Binder edits against a cell wall-associated NlpC family hydrolase

The target was a cell wall-associated NlpC family hydrolase from Nonomuraea.

Target sequence: METRRAPTSGEPMGTEQSVPVGGAVARPVEAAAGLQGVVVRGRQPGAVAARAALGMLGVPYSWGGGGPQGPGYGIGRGSRTKGFDCSGLTEYAWAGAGVPIGSTTSEQWRSGTRVPRERVRPGDLVFYDSKPKRPGPEHVGLAVDGERVVAAPFTGEVVRLAPLERPDLMGVVRPGPDQQPAADQQPAAGQQPAADQRPGTARLSG

Starting minibinder: SREEYLEHLRAFRAELERAEGIPRLSPGRLYFLRKIYRLYRDALERYPDDPELRREFAAAEARYNALRRRYPAFFRRFD

Co-folded model of the target and the binder:
């Protein structure tokens, strides 16, 4: 029912107001990433953190902004923007799961155990560094699955979904020992619940 | 970039100067300033032989250390 709302009385603005600013920006994840409603399930702390981070989509980036209690004003140009920098978003998310991970990317790089790329799960911290690893990570995002992160990217942008895989991927950390992938072991470790010695289905497809 | 880092160091020093004028800083404000200090200390390692950046960082660090002396219990807890 197109009801052309004949509410025509108001739309003299033409359509421009909705096309260039609101709609596209409001849905960039949906348009760019093909977002189909990212759903993260489970009661694991990482799943809780991932859902918390997803709840912040659209929040502005603010340099130095945000932390365990939510968005906050940052520093310099961020001083007038209530939002998150990259580590503030991840800290907020994990605070929602009751796990402190530190306030900076360097602290967060050391907040848990390393995770192989193929074992990434919701909540895992994904670190990036465009300069040869030297000082430590420049940026962090929070995985929502094995292929995507939620991140606060840089000034002028908003918290959004982005591909996990990037040329500057440095590594992945899972906060806290209770996040160890051990819980998700594929029995490929040989003795699996009995079936593993076979064809190591794990080795097979490889 | 180097230029952005220098701009950020100057902004941080200005924030520390403002904090000097506030008689009692909230724990949240202290946590924020600590975060910024640590971010910038880590970032300085990307420019190990840059006298201007080192001088600007040292100026901010001196003010930050004065702040730490004003709030010893807080910084013992988080450092």
């Amino acid at each position: 029912m197109e009801t052309r709302r004949a509410p025509t009385s108001g739309e003299p603005m033409g359509t421009e107001q909705s096309v260039p600013v609101g709609g596209a920006v409001a849905r960039p994840v949906e348009a760019a990433a093909g977002l189909q409603g990212v759903v993260v399930r489970g009661r694991q702390p990482g799943a809780v953190a991932a859902r918390a981070a997803l709840g912040m989509l659209g929040v502005p980036y603010s340099w130095g902004g945000g932390g365990p209690q939510g968005p906050g004003y940052g520093i310099g140009r961020g001083s007038r923007t209530k939002g998150f920098d990259c580590s503030g978003l991840t800290e907020y998310a994990w605070a929602g799961a009751g796990v402190p991970i530190g306030s900076t990317t360097s602290e967060q790089w050391r907040s848990g155990t390393r995770v192989p790329r193929e074992r990434v799960r919701p909540g895992d911290l994904v670190f990036y560094d465009s300069k040869p690893k030297r000082p430590g990570p420049e940026h962090v995002g929070l995985a929502v699955d094995g292929e995507r992160v939620v991140a606060a990217p840089f000034t002028g942008e908003v918290v959004r979904l982005a591909p996990l895989e990037r040329p500057d991927l440095m590594g992945v950390v899972r906060p806290g020992p209770d996040q160890q992938p051990a819980a998700d072991q594929q029995p490929a470790a040989g003795q699996q619940p009995a079936a593993d010695q076979r064809p190591g289905t794990a080795r097979l497809s490889g | 970039s180097r230029e952005e880092y220098l701009e950020h160091l100057r902004a941080f020093r200005a924030e520390l100067e403002r904090a000097e004028g506030i008689p009692r800083l909230s724990p949240g404000r202290l946590y924020f300033l600590r975060k910024i200090y640590r971010l910038y200390r880590d970032a300085l390692e990307r420019y190990p032989d840059d006298p201007e950046l080192r001088r600007e960082f040292a100026a901010a660090e001196a003010r930050y250390n004065a702040l730490r002396r004003r709030y010893p219990a807080f910084f013992r807890r988080f450092d």

All structures and binding effects are model predictions, and experiments might show otherwise.

(1) E7V replaced Glu7, which formed a salt bridge from the binder's first helix to target Arg77. Predicted binding was unchanged. The binder shifted and valine found no steady partner, suggesting that the bridge was dispensable.

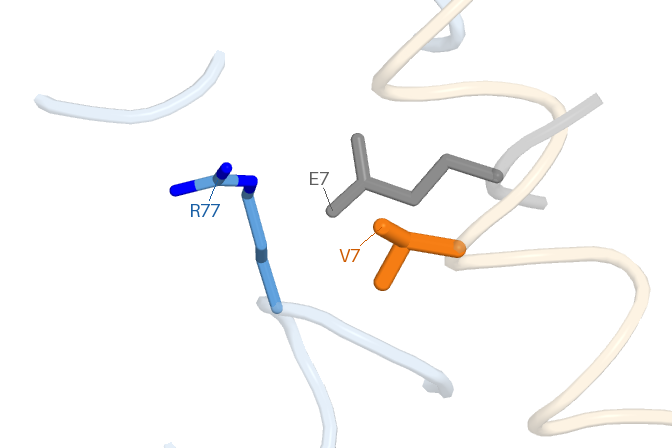
E7V near target Arg77, with the old side chain gray, the new one orange and target residues blue. Only one of the repeated predictions is pictured each time, with dashes for its possible hydrogen bonds; only those that persist from model to model count as bonds in the text.

(2) E45Q neutralized a second-helix glutamate that grazed target Arg134 and Pro135. The edit was predicted to be harmless, but brought no gain. Gln45 packed against Pro135, while binder Arg46 approached the like-charged target Lys131. The starting design remained the current lead.

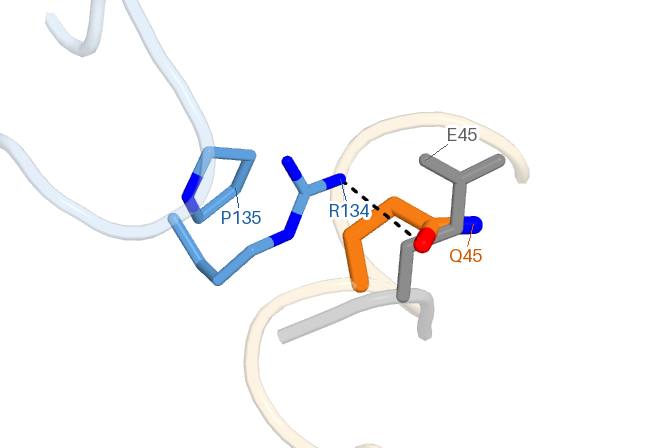
E45Q with target Arg134 and Pro135.

(3) This mutant combined E7D, E15R, E45N and R46V. Besides the contacts of Glu7 and Glu45, Glu15 had rested on target Ile75, and Arg46 had bound target Asp129, Glu138 and the Gly136 backbone. The predicted effect was neutral. In a shifted pose, the new residues made glancing contacts at most, so Arg46's salt bridges also seemed expendable.

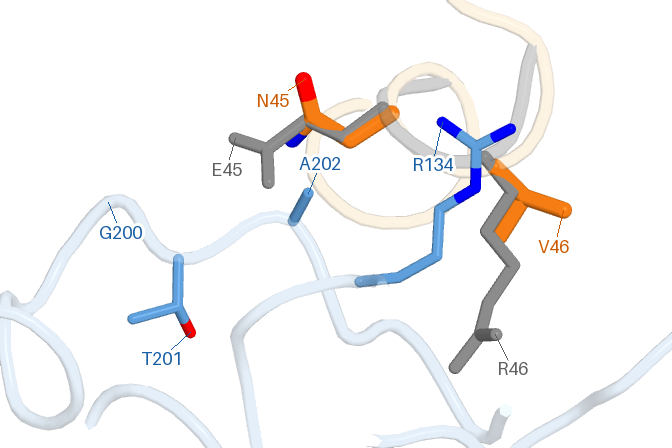
R46V and E45N with target Arg134, Thr201 and Ala202.

(4) K35L, L39G, Y40F and R46L all altered the second helix, including Arg46. Lys35 had paired with target Asp85, Leu39 had touched target Thr104, and Tyr40 had lain against target Trp63. Predicted binding was greatly reduced, and no reliable pose emerged. Losing the lysine's charge or placing flexible glycine within the helix could each have contributed.

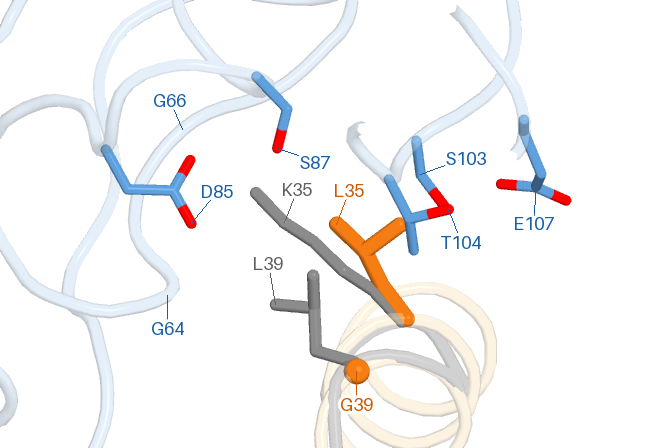
K35L and L39G with target Gly64, Asp85, Ser103 and Thr104.

(5) H8N, F12P, L39E and R46F again changed Leu39 and Arg46, along with His8, hydrogen-bonded to target Trp63, and Phe12, packed against target Ile75. The combination was computed to be strongly unfavorable. The binder could not be placed with confidence. Proline may have disrupted the first helix, and glutamate may have suited a packing position poorly, but neither was tested alone.

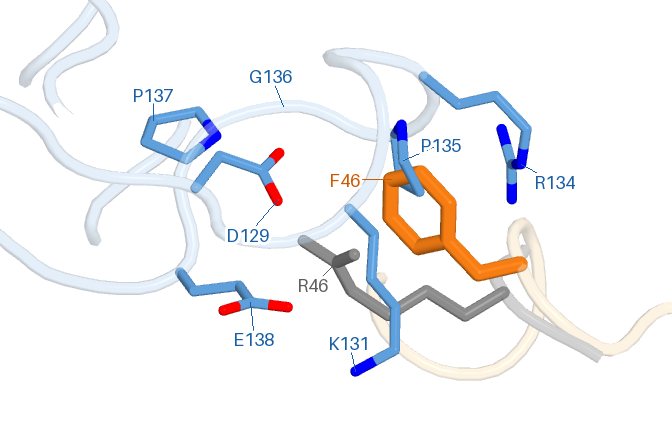
R46F with target Asp129, Lys131 and Glu138.

(6) The edits were Y5L, F12M, L39M and R46G. Tyr5 had no steady target contact, Phe12 and Leu39 had packed against target Ile75 and Thr104 respectively, and Arg46 had held its salt bridges. Predicted binding was improved, and this mutant became the current lead. As the binder moved, Met39 reached target Trp63 and Gly64 as well as Thr104. Met12 only brushed Ile75, and Leu5 and Gly46 made no lasting contact. Methionine's flexible reach at position 39 may have helped, though the credit belonged to the set.

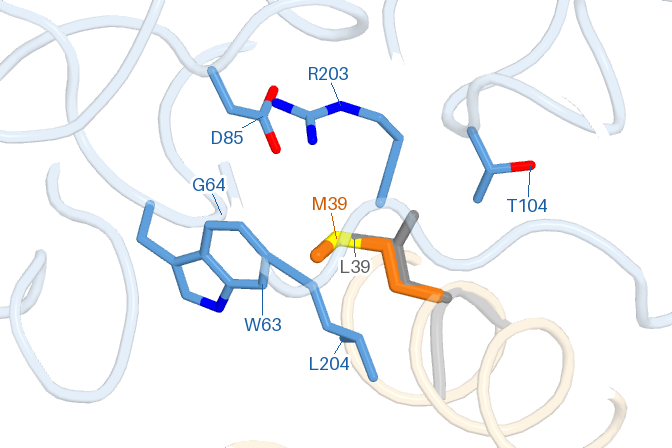
L39M with target Trp63, Gly64 and Thr104.

(7) H8N, now alone, replaced a histidine that packed against target Trp63 in the current lead. Predicted binding stayed about level. Asn8 scarcely reached the tryptophan in the shifted pose, implying that this lead did not depend on the histidine ring.

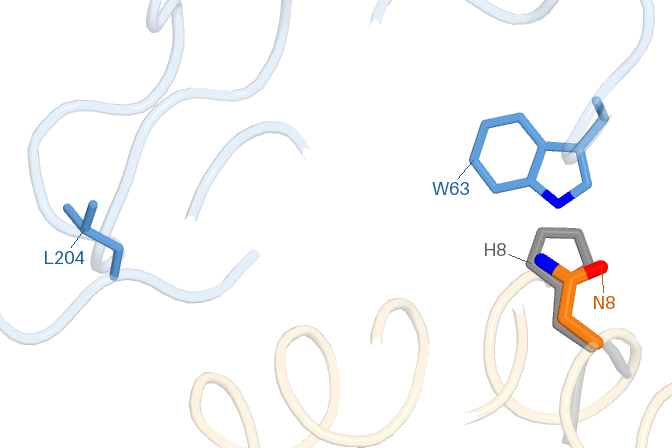
H8N with target Trp63 and Leu204.

(8) H8M, K35S, A43S and F78T came together. His8 had touched target Trp63 and Ala43 target Leu204, while Phe78 had no steady contact. Lys35 had bound target Asp85 and the backbone of Gly65 and Gly66. The predicted effect was strongly negative, leaving no dependable pose. Serine, short and uncharged, probably could not replace the lysine's network, although the other edits may have shared the blame.

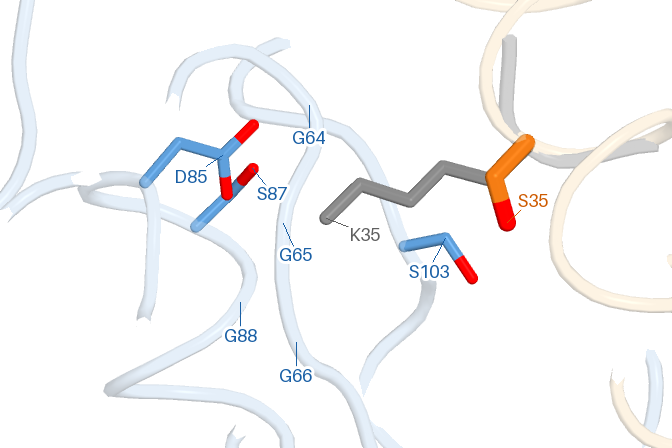
K35S with target Gly65, Gly66 and Asp85.

(9) F32T removed a second-helix aromatic ring that lay against target Gly74. This single edit was predicted to be very harmful. Thr32 only skimmed target Gly64 and Tyr73, the binder shifted, and its Met39 lost contact with Gly64. Glycine leaves the backbone exposed, which a broad ring probably covered far better than a small polar side chain.

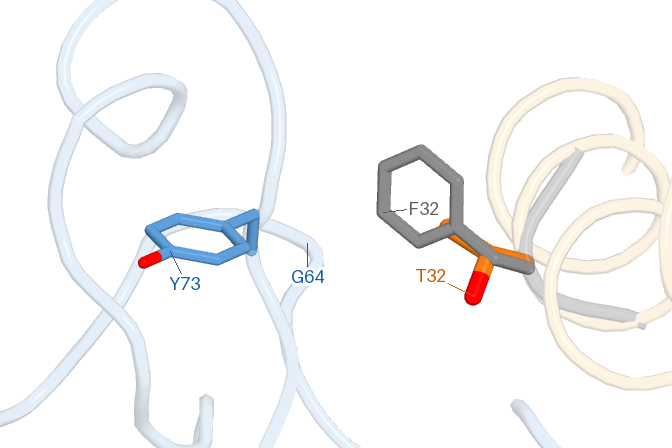
F32T with target Gly64 and Tyr73.

(10) A43Q enlarged the second-helix alanine that touched target Leu204. Predicted binding was essentially unchanged, and the current lead stayed. Gln43 packed against target Trp63 in an adjusted pose, so the position appeared to have room without rewarding this extra bulk.

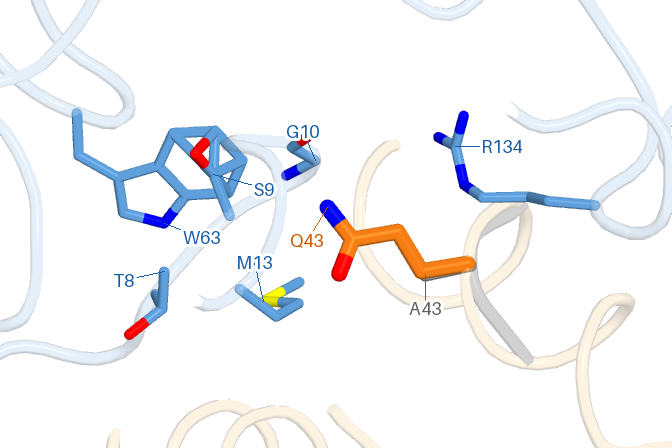
A43Q with target Trp63 and Arg134.

(11) D79K reversed the charge of the binder's last residue, which had no steady target contact. The edit was computed to be neutral. Lys79 likewise found no partner, the likely reason that its charge mattered little despite a shift in pose.

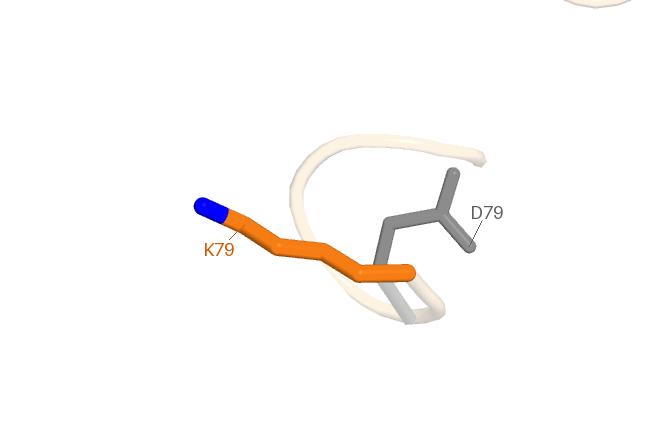
D79K, with no target residue close enough to be drawn.

(12) This mutant carried G28F, R38N, R77N and F78A. Of the original binder residues, only Arg38 had a steady contact, a salt bridge to target Glu107. Predicted binding was sharply reduced. Phe28 reached target Gln69, but Asn38 hardly met Glu107. The lost bridge was a plausible cause, as were added bulk at position 28 and changes within the binder's fourth helix.

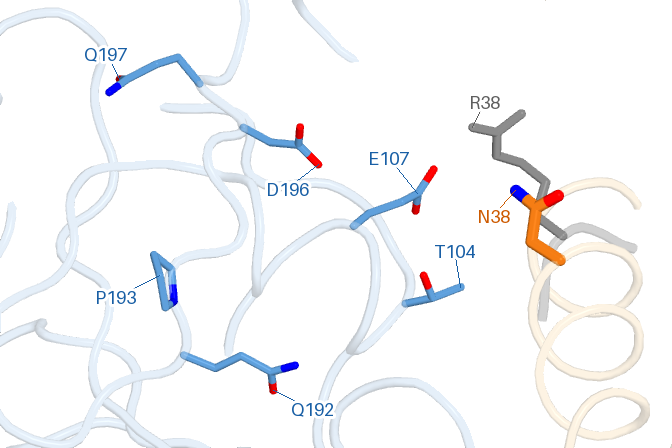
R38N with target Thr104 and Glu107.

(13) Y40L replaced a tyrosine that hydrogen-bonded to target Trp63 and packed against Ile75 and Leu204. The predicted effect was positive, making this the current lead. Leu40 packed against Trp63, and in the shifted binder His8 reached target Ile75, while Glu4 packed against target Arg77 and Glu7 regained its bridge to it. The smaller, nonpolar side chain may have let the first helix settle closer.

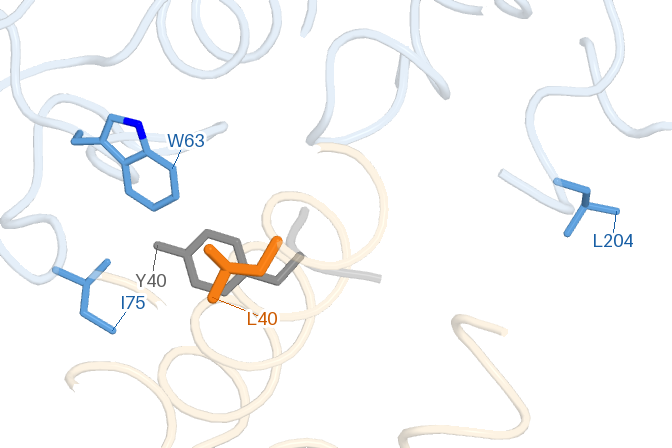
Y40L with target Trp63, Ile75 and Leu204.

(14) R34K, K35Q, D42K and E45L changed the second helix's charged residues. Arg34 had paired with target Glu107, Lys35 with target Asp85, and Asp42 had hydrogen-bonded to target Ser106, while Glu45 grazed target Pro135. The set was computed to be highly unfavorable, with no trustworthy pose. As in mutants 4 and 8, Lys35 had lost its charge, making it a recurring but unproven suspect.

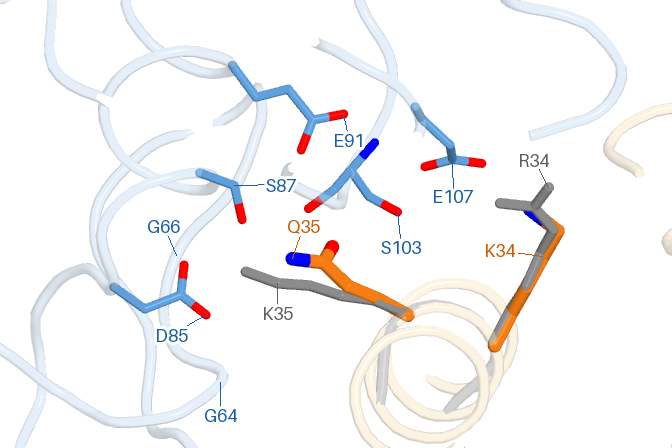
K35Q and R34K with target Asp85, Glu91 and Glu107.

(15) E15L, I36Y, R38L and D42T replaced two residues that packed against target Ile75, Glu15 and Ile36, and two polar ones, Arg38 and Asp42, which bound target Glu107 and Ser106. Predicted binding fell steeply. Tyr36 kept Ile75 but lost target Gly64, Leu38 touched target Thr104 instead of Glu107, and Leu15 and Thr42 barely reached the old partners. The first-helix contacts gained in mutant 13 disappeared. The missing Arg38 bridge, shared with mutant 12, may have contributed.

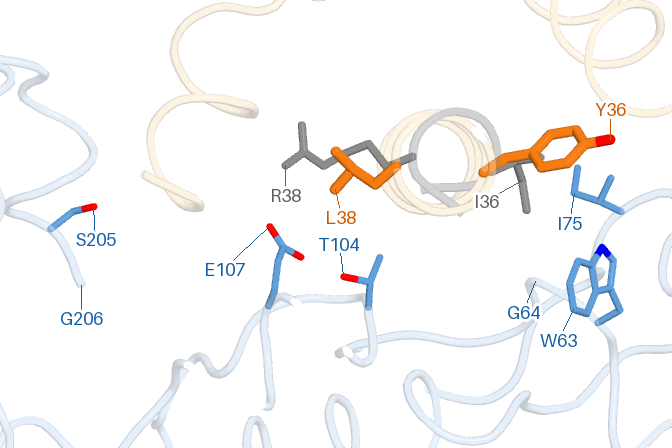
R38L and I36Y with target Gly64, Ile75, Thr104 and Glu107.

Mutant 13 was the best overall, carrying Y5L, F12M, L39M, Y40L and R46G. Its predicted binding was far better than the starting design's, with a confidently modelled interface.

Final design: SREELLEHLRAMRAELERAEGIPRLSPGRLYFLRKIYRMLRDALEGYPDDPELRREFAAAEARYNALRRRYPAFFRRFD

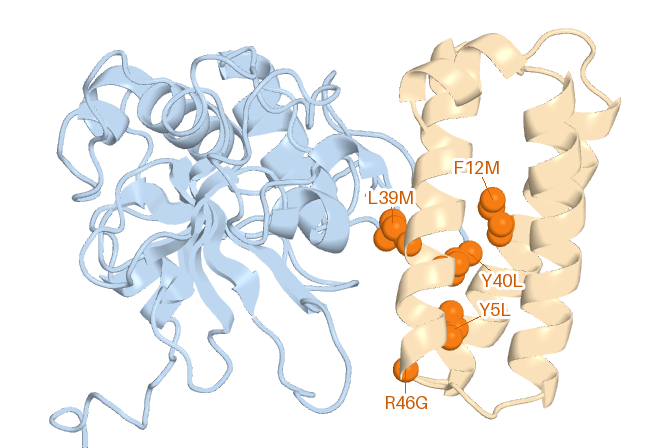
The final complex, with the target pale blue, the binder pale orange and the changed side chains as orange spheres.

The predictions favored an interface carried mainly by the binder's second helix. Single edits supported an aromatic ring at position 32 over target Gly74, and leucine rather than tyrosine at 40 against target Trp63. Combined edits suggested keeping Lys35 for target Asp85 and the neighboring glycine loop, Arg38 for target Glu107, and nonpolar Ile36 and Met39 around target Gly64. Binder Tyr31 and Asp42 supplied hydrogen bonds to target Glu91 and Ser106, though their value was never isolated. Binder positions 7, 8, 43, 45, 46 and 79 tolerated some change. The clearest thing to avoid was a small polar residue at 32, followed, less certainly, by uncharged residues at 35 or 38, glycine or glutamate at 39, and proline in the first helix.